# Nanobody variants against peptidylprolyl isomerase

The target is a peptidylprolyl isomerase from Sarcopterygii: MGVEVETISPGDGRTFPKKGQTCVVHYTGMLQNGKKFDSSRDRNKPFRFKTGRQEVIKGFEEGTAQMSLGQRAKLTCTPDVAYGATGHPGVIPPNATLIFDVELLRLE

The starting nanobody, numbered sequentially rather than by an antibody scheme: QLQLVESGGGLVQAGGSMRLSCAASGSVEGDVVGWHRQAPGKQRELVAAIKLENIYYDDSVKGRFTISRDNTKNTVYLQMNSLKVEDTAVYYCAREHLLLLGDHYWGQGTQVTVSS

Backbone model:
């Protein structure tokens, strides 16, 4: 299936991540039942990755690439763009759909 | 570069206890940190893992092993009680960020030998 992007708060609508740029985000990752499995906000430290480099799970990369600067969005990632049938023992069940609340803070 | 150093292994009699330490050169608070083991002739297997408040134990060690962490020391512990000969293996600490794709960061391993 893929990643679905639902806007929580709009961004500038014109500045989008370009391949090779560093995205600086805050995120909270949840299972479909609402259980949090990861959060940069709990660490009080934004998460950084280079877009277009396959550094992060596919749904996260593809979803953030659709966001403009300042946007906060809900990304719904089906297993095929997340952890698939394998999951991650103790954290992500097999065949899990993941929900991310992501805010695109900066592009560098 | 993140480094993981395991310590605390050695020789112990069956029924005994041992505590392994995994010291990280930087913060691993937001990551999955796991203890794996590899017995002679077997594949490496996940024994226990910790991520925030979530803890996992393999059925073979449940009730006997306890994983914990001290974020002020960037250290993850594996307390192993009621040790059995079957627990003999090289124990490896590993860290991964859930979102980042790529290889796990592995330590060098520490030998645990349980004598009957």
């Amino acid at each position: 299936m893929g990643v679905e992007v639902e806007t929580i708060s709009p961004g500038d609508g014109r500045t989008f991540p370009k391949k090779g740029q560093t995205c600086v985000v805050h995120y909270t990752g949840m299972l479909q039942n609402g259980k949090k499995f990861d959060s940069s906000r709990d660490r009080n430290k934004p998460f950084r990755f280079k877009t277009g480099r396959q550094e992060v799970i596919k749904g996260f990369e593809e979803g953030t690439a659709q966001m403009s600067l300042g946007q906060r969005a809900k990304l719904t990632c089906t297993p095929d763009v997340a952890y698939g049938a394998t999951g991650h023992p103790g954290v992500i069940p097999p065949n899990a759909t993941l929900i991310f609340d992501v805010e695109l803070l900066r592009l560098e | 570069q993140l480094q993981l150093v395991e310590s605390g292994g050695g020789l112990v009699q069956a029924g005994g206890s041992m505590r392994l330490s995994c010291a990280a050169s930087g913060s691993v608070e937001g990551d999955v940190v796991g203890w794996h083991r590899q017995a002679p002739g077997k594949q490496r297997e996940l024994v226990a893992a910790i991520k925030l408040e979530n803890i996992y134990y393999d059925d073979s060690v449940k009730g006997r092993f306890t994983i914990s962490r001290d974020n002020t020391k960037n250290t993850v512990y594996l307390q192993m009680n009621s040790l059995k000969v079957e627990d003999t293996a090289v124990y490896y600490c590993a860290r991964e960020h859930l979102l980042l794709l790529g290889d796990h960061y592995w330590g060098q391993g520490t030998q645990v030998t349980v004598s009957s």

All structures and outcomes here are computed predictions, not measurements, and real binding may differ.

## Trial 1: E96Y

In the starting design, which is the first template, CDR3 residue Glu96 lies against target His88 and hydrogen-bonds to it. With tyrosine in its place, the modelled interface is essentially unchanged, and the template stays. Tyr96 makes the same contacts, which suggests that they do not need a negative charge.

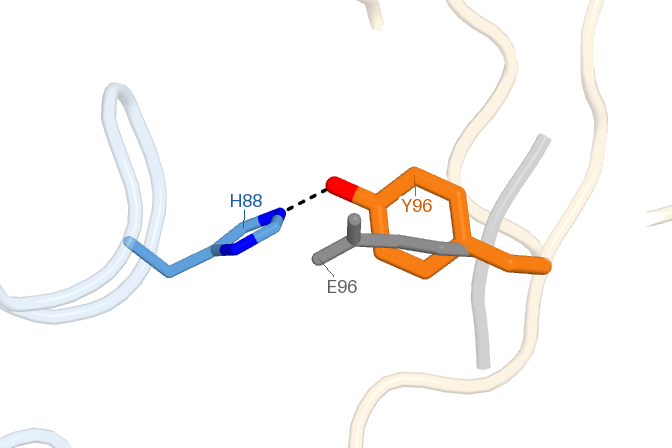
E96Y beside target His88, with the old side chain in gray, the new one in orange and the target in blue. In every panel, a dashed line is a polar contact in that particular model; the text counts only contacts that most of the models share.

## Trial 2: L99I

This mutation swaps CDR3 Leu99 for its isomer. The leucine sits among target Tyr27, Phe47, Ile57, Phe60 and Phe100, and its backbone hydrogen-bonds to that of Ile57. The modelled interface deteriorates, so leucine is kept. The variant cannot be placed reliably, but isoleucine's branch near the backbone may fit this aromatic pocket poorly.

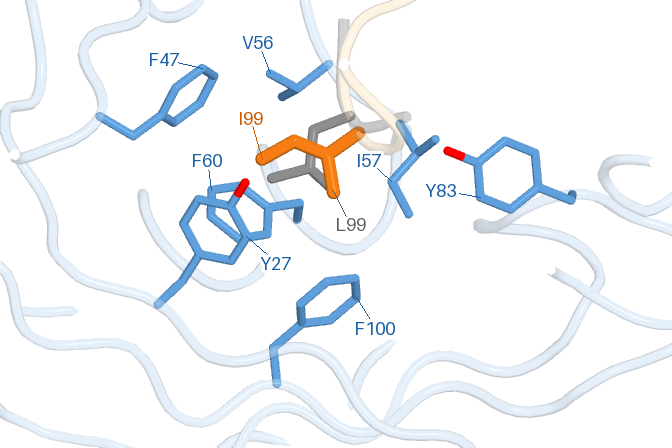
L99I among target Tyr27, Phe47, Ile57, Phe60 and Phe100.

## Trial 3: H97L and L101I

In CDR3, His97, which rests on target Phe47, becomes leucine. Leu101, which lies along target Glu55, Val56 and Ile57 with a backbone hydrogen bond to Glu55, becomes isoleucine. Together they make the modelled interface deteriorate, and neither is adopted. The pose is too uncertain to read, and this trial cannot separate their effects.

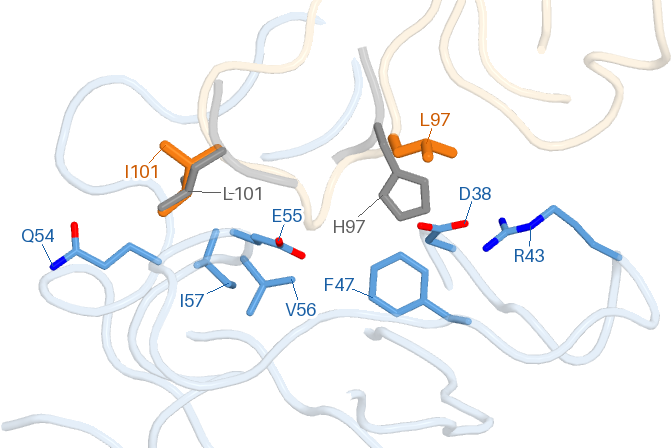
H97L and L101I with target Phe47, Glu55, Val56 and Ile57.

## Trial 4: L101R

Arginine replaces binder Leu101 alongside target Glu55, Val56 and Ile57. The modelled interface holds steady, and the template keeps leucine. Arg101 loses Ile57 but retains the other contacts and adds a hydrogen bond to the Val56 backbone. The backbone pairing with Glu55 may matter more here than the side chain does.

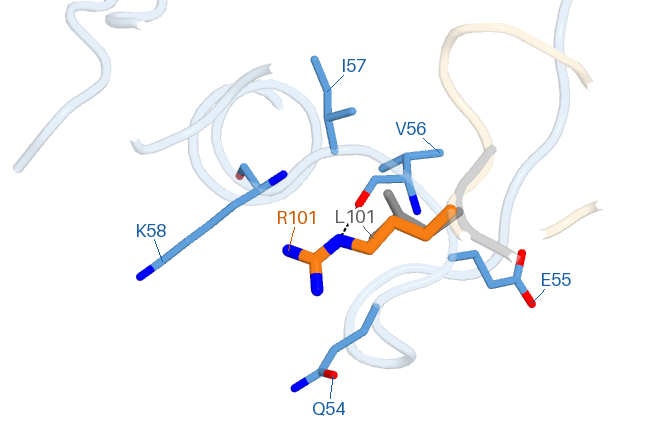
L101R along the target stretch from Gln54 to Lys58.

## Trial 5: H97V

Binder His97, the neighbour of target Phe47, is changed to valine. The modelled interface deteriorates and the mutation is dropped. No dependable pose emerges, so the cause is uncertain, though a short aliphatic side chain may be a poor substitute for a flat ring against phenylalanine.

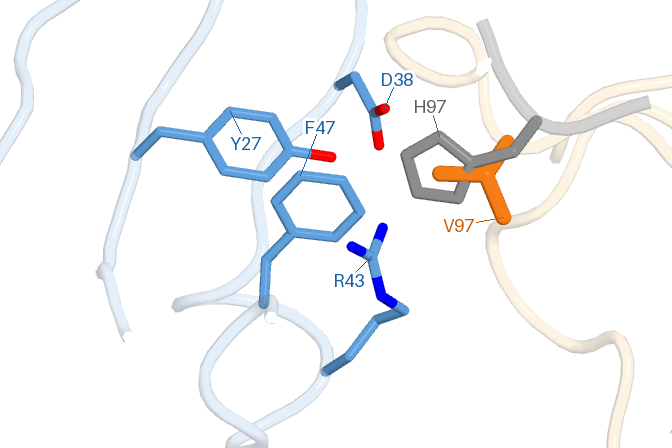
H97V with target Tyr27, Asp38, Arg43 and Phe47.

## Trial 6: L98I

CDR3 Leu98 touches target Phe37, Asp38, His88 and Val91, while its backbone hydrogen-bonds to target Tyr83. When it becomes isoleucine, the modelled interface improves, and this variant becomes the template. Ile98 has the same partners, so the contacts do not explain the gain. Its shape may simply suit this patch better.

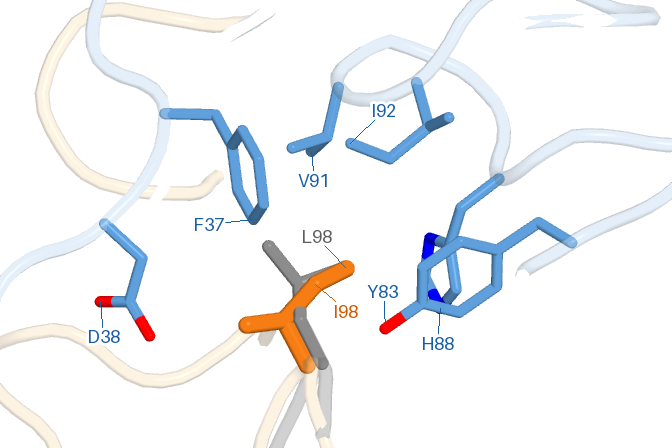
L98I among target Phe37, Asp38, Tyr83, His88, Val91 and Ile92.

## Trial 7: G30Y and D31Y

Tyrosines replace CDR1 Gly30, which only grazes target Asp38 and Arg43, and its neighbour Asp31, which has no consistent partner. The modelled interface improves greatly, and both mutations enter the template.

Tyr30 lies against target Asp42 and Arg43 and hydrogen-bonds to the Asp42 backbone, while Tyr31 finds no lasting contact. Binder Lys51 also no longer sits close to the like-charged Arg43. Added packing and reduced repulsion are plausible reasons, but neither mutation can be credited alone.

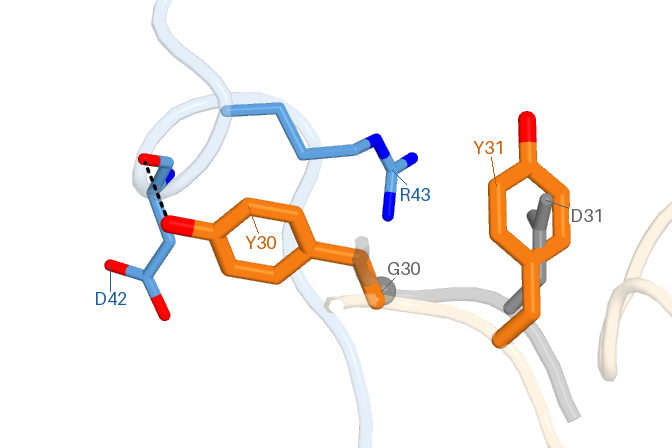
G30Y and D31Y with target Asp42 and Arg43.

## Trial 8: N54P

Proline takes the place of CDR2 Asn54, which hydrogen-bonds to target Lys35. The modelled interface is about as good as before, so Asn54 stays. Pro54 loses the bond and only brushes target Lys35 and Gly90. Meanwhile, binder Val32 and Leu52 reach target Val91, and Leu52 also meets target Phe37, perhaps offsetting the loss.

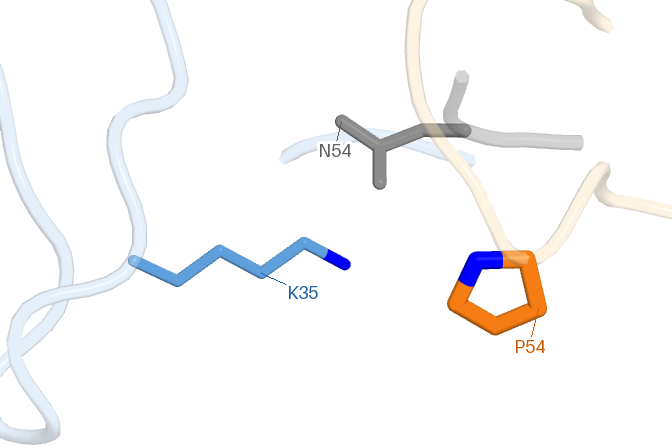
N54P near target Lys35, with the old binder laid onto the new pose.

## Trial 9: H97R

This trial puts arginine in place of binder His97, against target Phe47. The modelled interface deteriorates sharply, and histidine is retained. Arg97 leaves Phe47 and makes only glancing contact with target His88. Binder Lys51 stops packing against target Asp38 and Val91, and binder Val32 trades His88 for Val91. The long, charged side chain probably fails to fit and disturbs nearby packing.

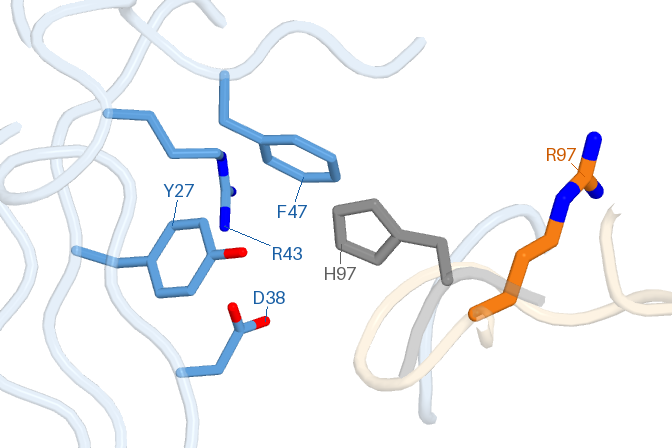
H97R with target Tyr27, Asp38, Arg43 and Phe47.

## Trial 10: L101V

Binder Leu101, running along target Glu55, Val56 and Ile57, is shortened to valine. This makes little difference to the modelled interface, and the template stands. Val101 keeps those partners and the backbone bond to Glu55, consistent with a position that tolerates varied side chains.

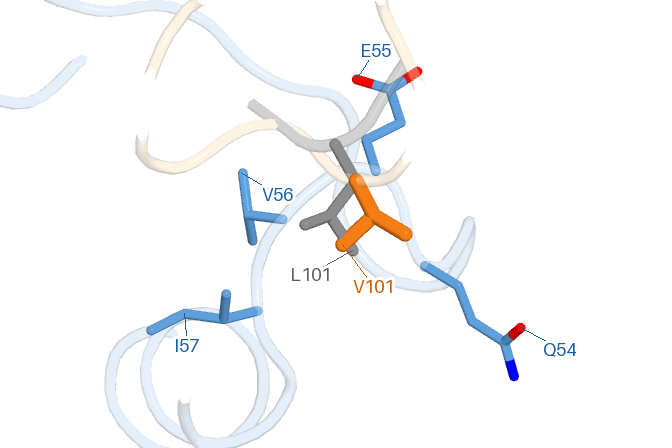
L101V beside target Gln54, Glu55, Val56 and Ile57.

## Trial 11: L99Q

In the current template, binder Leu99 is surrounded by target Tyr27, Phe47, Val56, Ile57, Phe60 and Phe100. On mutation to glutamine, the modelled interface deteriorates severely, so leucine remains. Gln99 still touches Tyr27, Phe47 and Phe100 but loses the rest. Burying a polar amide here is likely costly. Taken with L99I, the result suggests that the pocket selects for both shape and hydrophobicity.

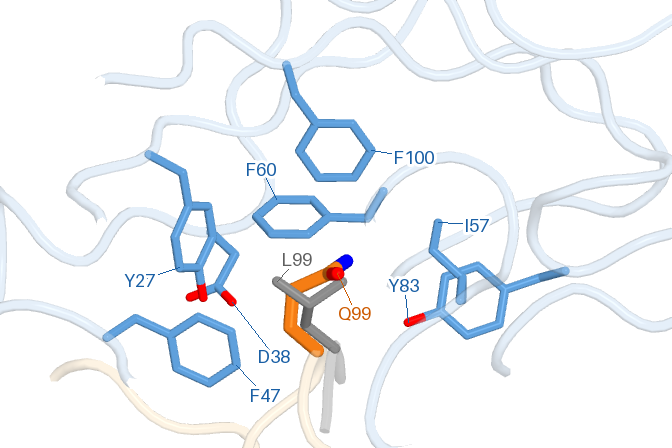
L99Q among target Tyr27, Phe47, Ile57, Phe60 and Phe100.

## Trial 12: Y30F

Phenylalanine removes the hydroxyl from binder Tyr30, a residue that contacts target Asp42 and Arg43 and hydrogen-bonds to the Asp42 backbone. The modelled interface stays level, and tyrosine is kept. Phe30 packs against the same residues without that bond, and its own backbone bonds to Arg43. The hydroxyl therefore seems dispensable.

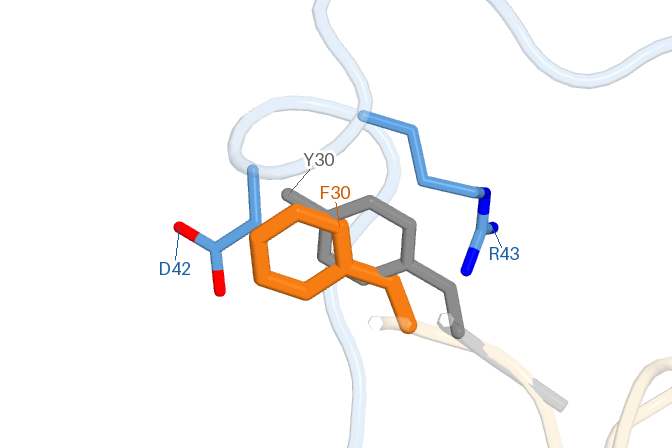
Y30F beside target Asp42 and Arg43.

## Trial 13: G102T

CDR3 Gly102, which scarcely reaches target Glu55, becomes threonine. The modelled interface improves, making this the new template. Thr102 rests against Glu55, so the gain may come from filling space that glycine leaves empty. Threonine may also make the loop less flexible.

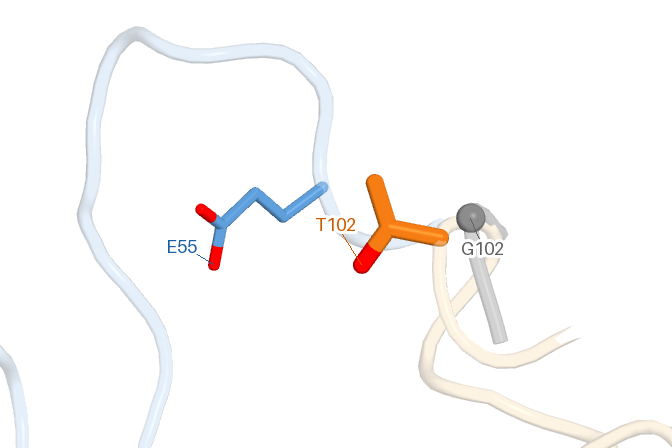
G102T beside target Glu55.

## Trial 14: H97N

Asparagine is substituted for binder His97, which still leans on target Phe47. A large deterioration of the modelled interface follows, and the mutation is discarded.

Asn97 keeps Phe47 and hydrogen-bonds to target Tyr27. Binder Tyr30 and Tyr31 gain contacts with target Arg43, and binder Leu99 gains a backbone bond to target Ile57. However, binder Glu96 loses its packing against target His88, as do binder Leu100 and Thr102 against target Glu55. These mixed changes do not readily explain so large a drop. Since valine and arginine also fare badly, the histidine ring may help to position CDR3.

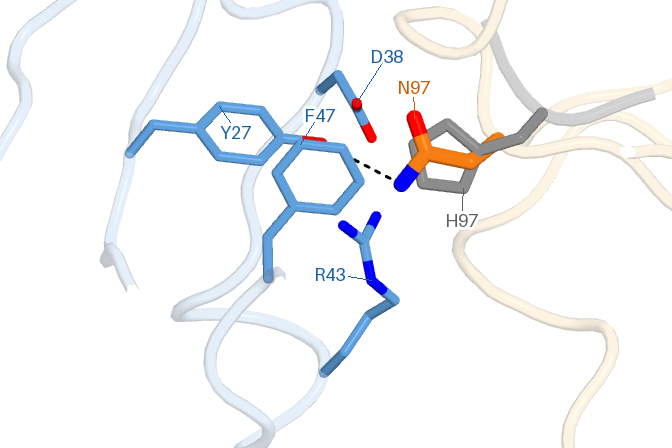
H97N with target Tyr27, Asp38, Arg43 and Phe47.

## Trial 15: I55L and L101I

CDR2 Ile55, in marginal contact with target Gly90, becomes leucine, while binder Leu101, along target Glu55, Val56 and Ile57, becomes isoleucine. The modelled interface shows no clear change, and neither mutation is carried forward.

Leu55 remains peripheral. Ile101 keeps the backbone bond to Glu55 but packs only against Val56. Binder Asn54 loses its bond to target Lys35, and binder Glu96 its packing against target His88, at little apparent cost. This tolerance points to H97L as the likelier problem in trial 3, although the templates differ.

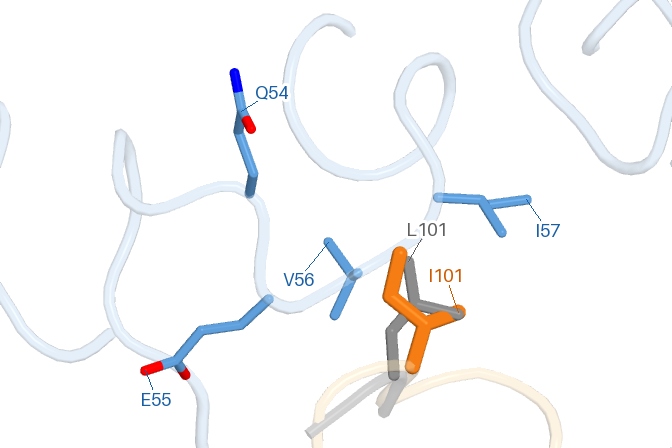
L101I beside target Gln54, Glu55, Val56 and Ile57.

## Trial 16: I55L

Here leucine replaces binder Ile55, at the fringe of target Gly90, with no accompanying mutation. The modelled interface is much the same, and the template is retained. Leu55 also just skims Gly90, probably too lightly for its branching to matter.

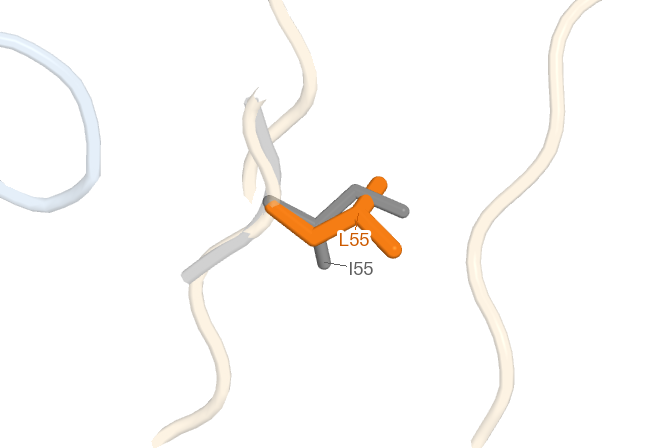
I55L, with no target residue close enough to be drawn.

## The design with G30Y, D31Y, L98I and G102T

The best design is the template from trial 13, whose modelled interface is confidently predicted and greatly improved over the start.

Its sequence: QLQLVESGGGLVQAGGSMRLSCAASGSVEYYVVGWHRQAPGKQRELVAAIKLENIYYDDSVKGRFTISRDNTKNTVYLQMNSLKVEDTAVYYCAREHILLLTDHYWGQGTQVTVSS

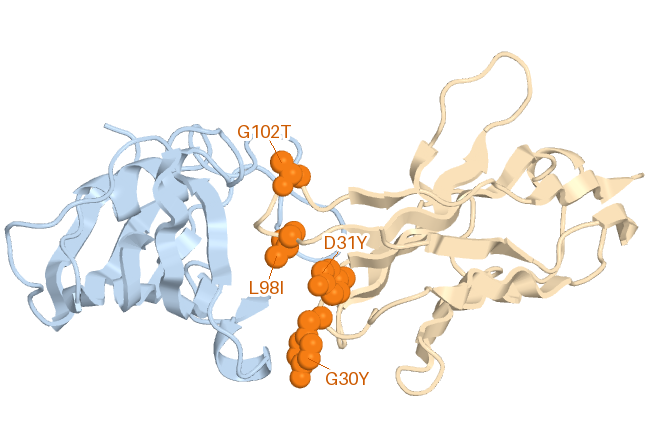
The whole final complex, with the target in pale blue, the binder in pale orange and side chains that differ from the start as orange spheres.

## What the predictions favor

CDR3 carries most of the interface. The predictions favor leucine at binder position 99, in the pocket lined by target Tyr27, Phe47, Val56, Ile57, Phe60 and Phe100, and histidine at 97, against target Phe47. Isoleucine is preferred to leucine at 98, between target Phe37 and the loop bearing Tyr83, His88 and Val91. Binder Leu100, Leu101 and Thr102 meet target Glu55. Position 101 pairs through its backbone and accepts varied side chains, while 102 does better with threonine than with glycine.

In CDR1, the predictions favor tyrosines at 30 and 31, tested as a pair, with phenylalanine serving about as well at 30 against target Arg43. In CDR2, Lys51 forms a salt bridge with target Asp38, though no trial tests its importance. The mutations tried at binder positions 54, 55 and 96 make little difference.

The changes to avoid are replacing binder His97, even when the substitute adds a hydrogen bond, and putting a polar or β-branched side chain, such as glutamine or isoleucine, at position 99.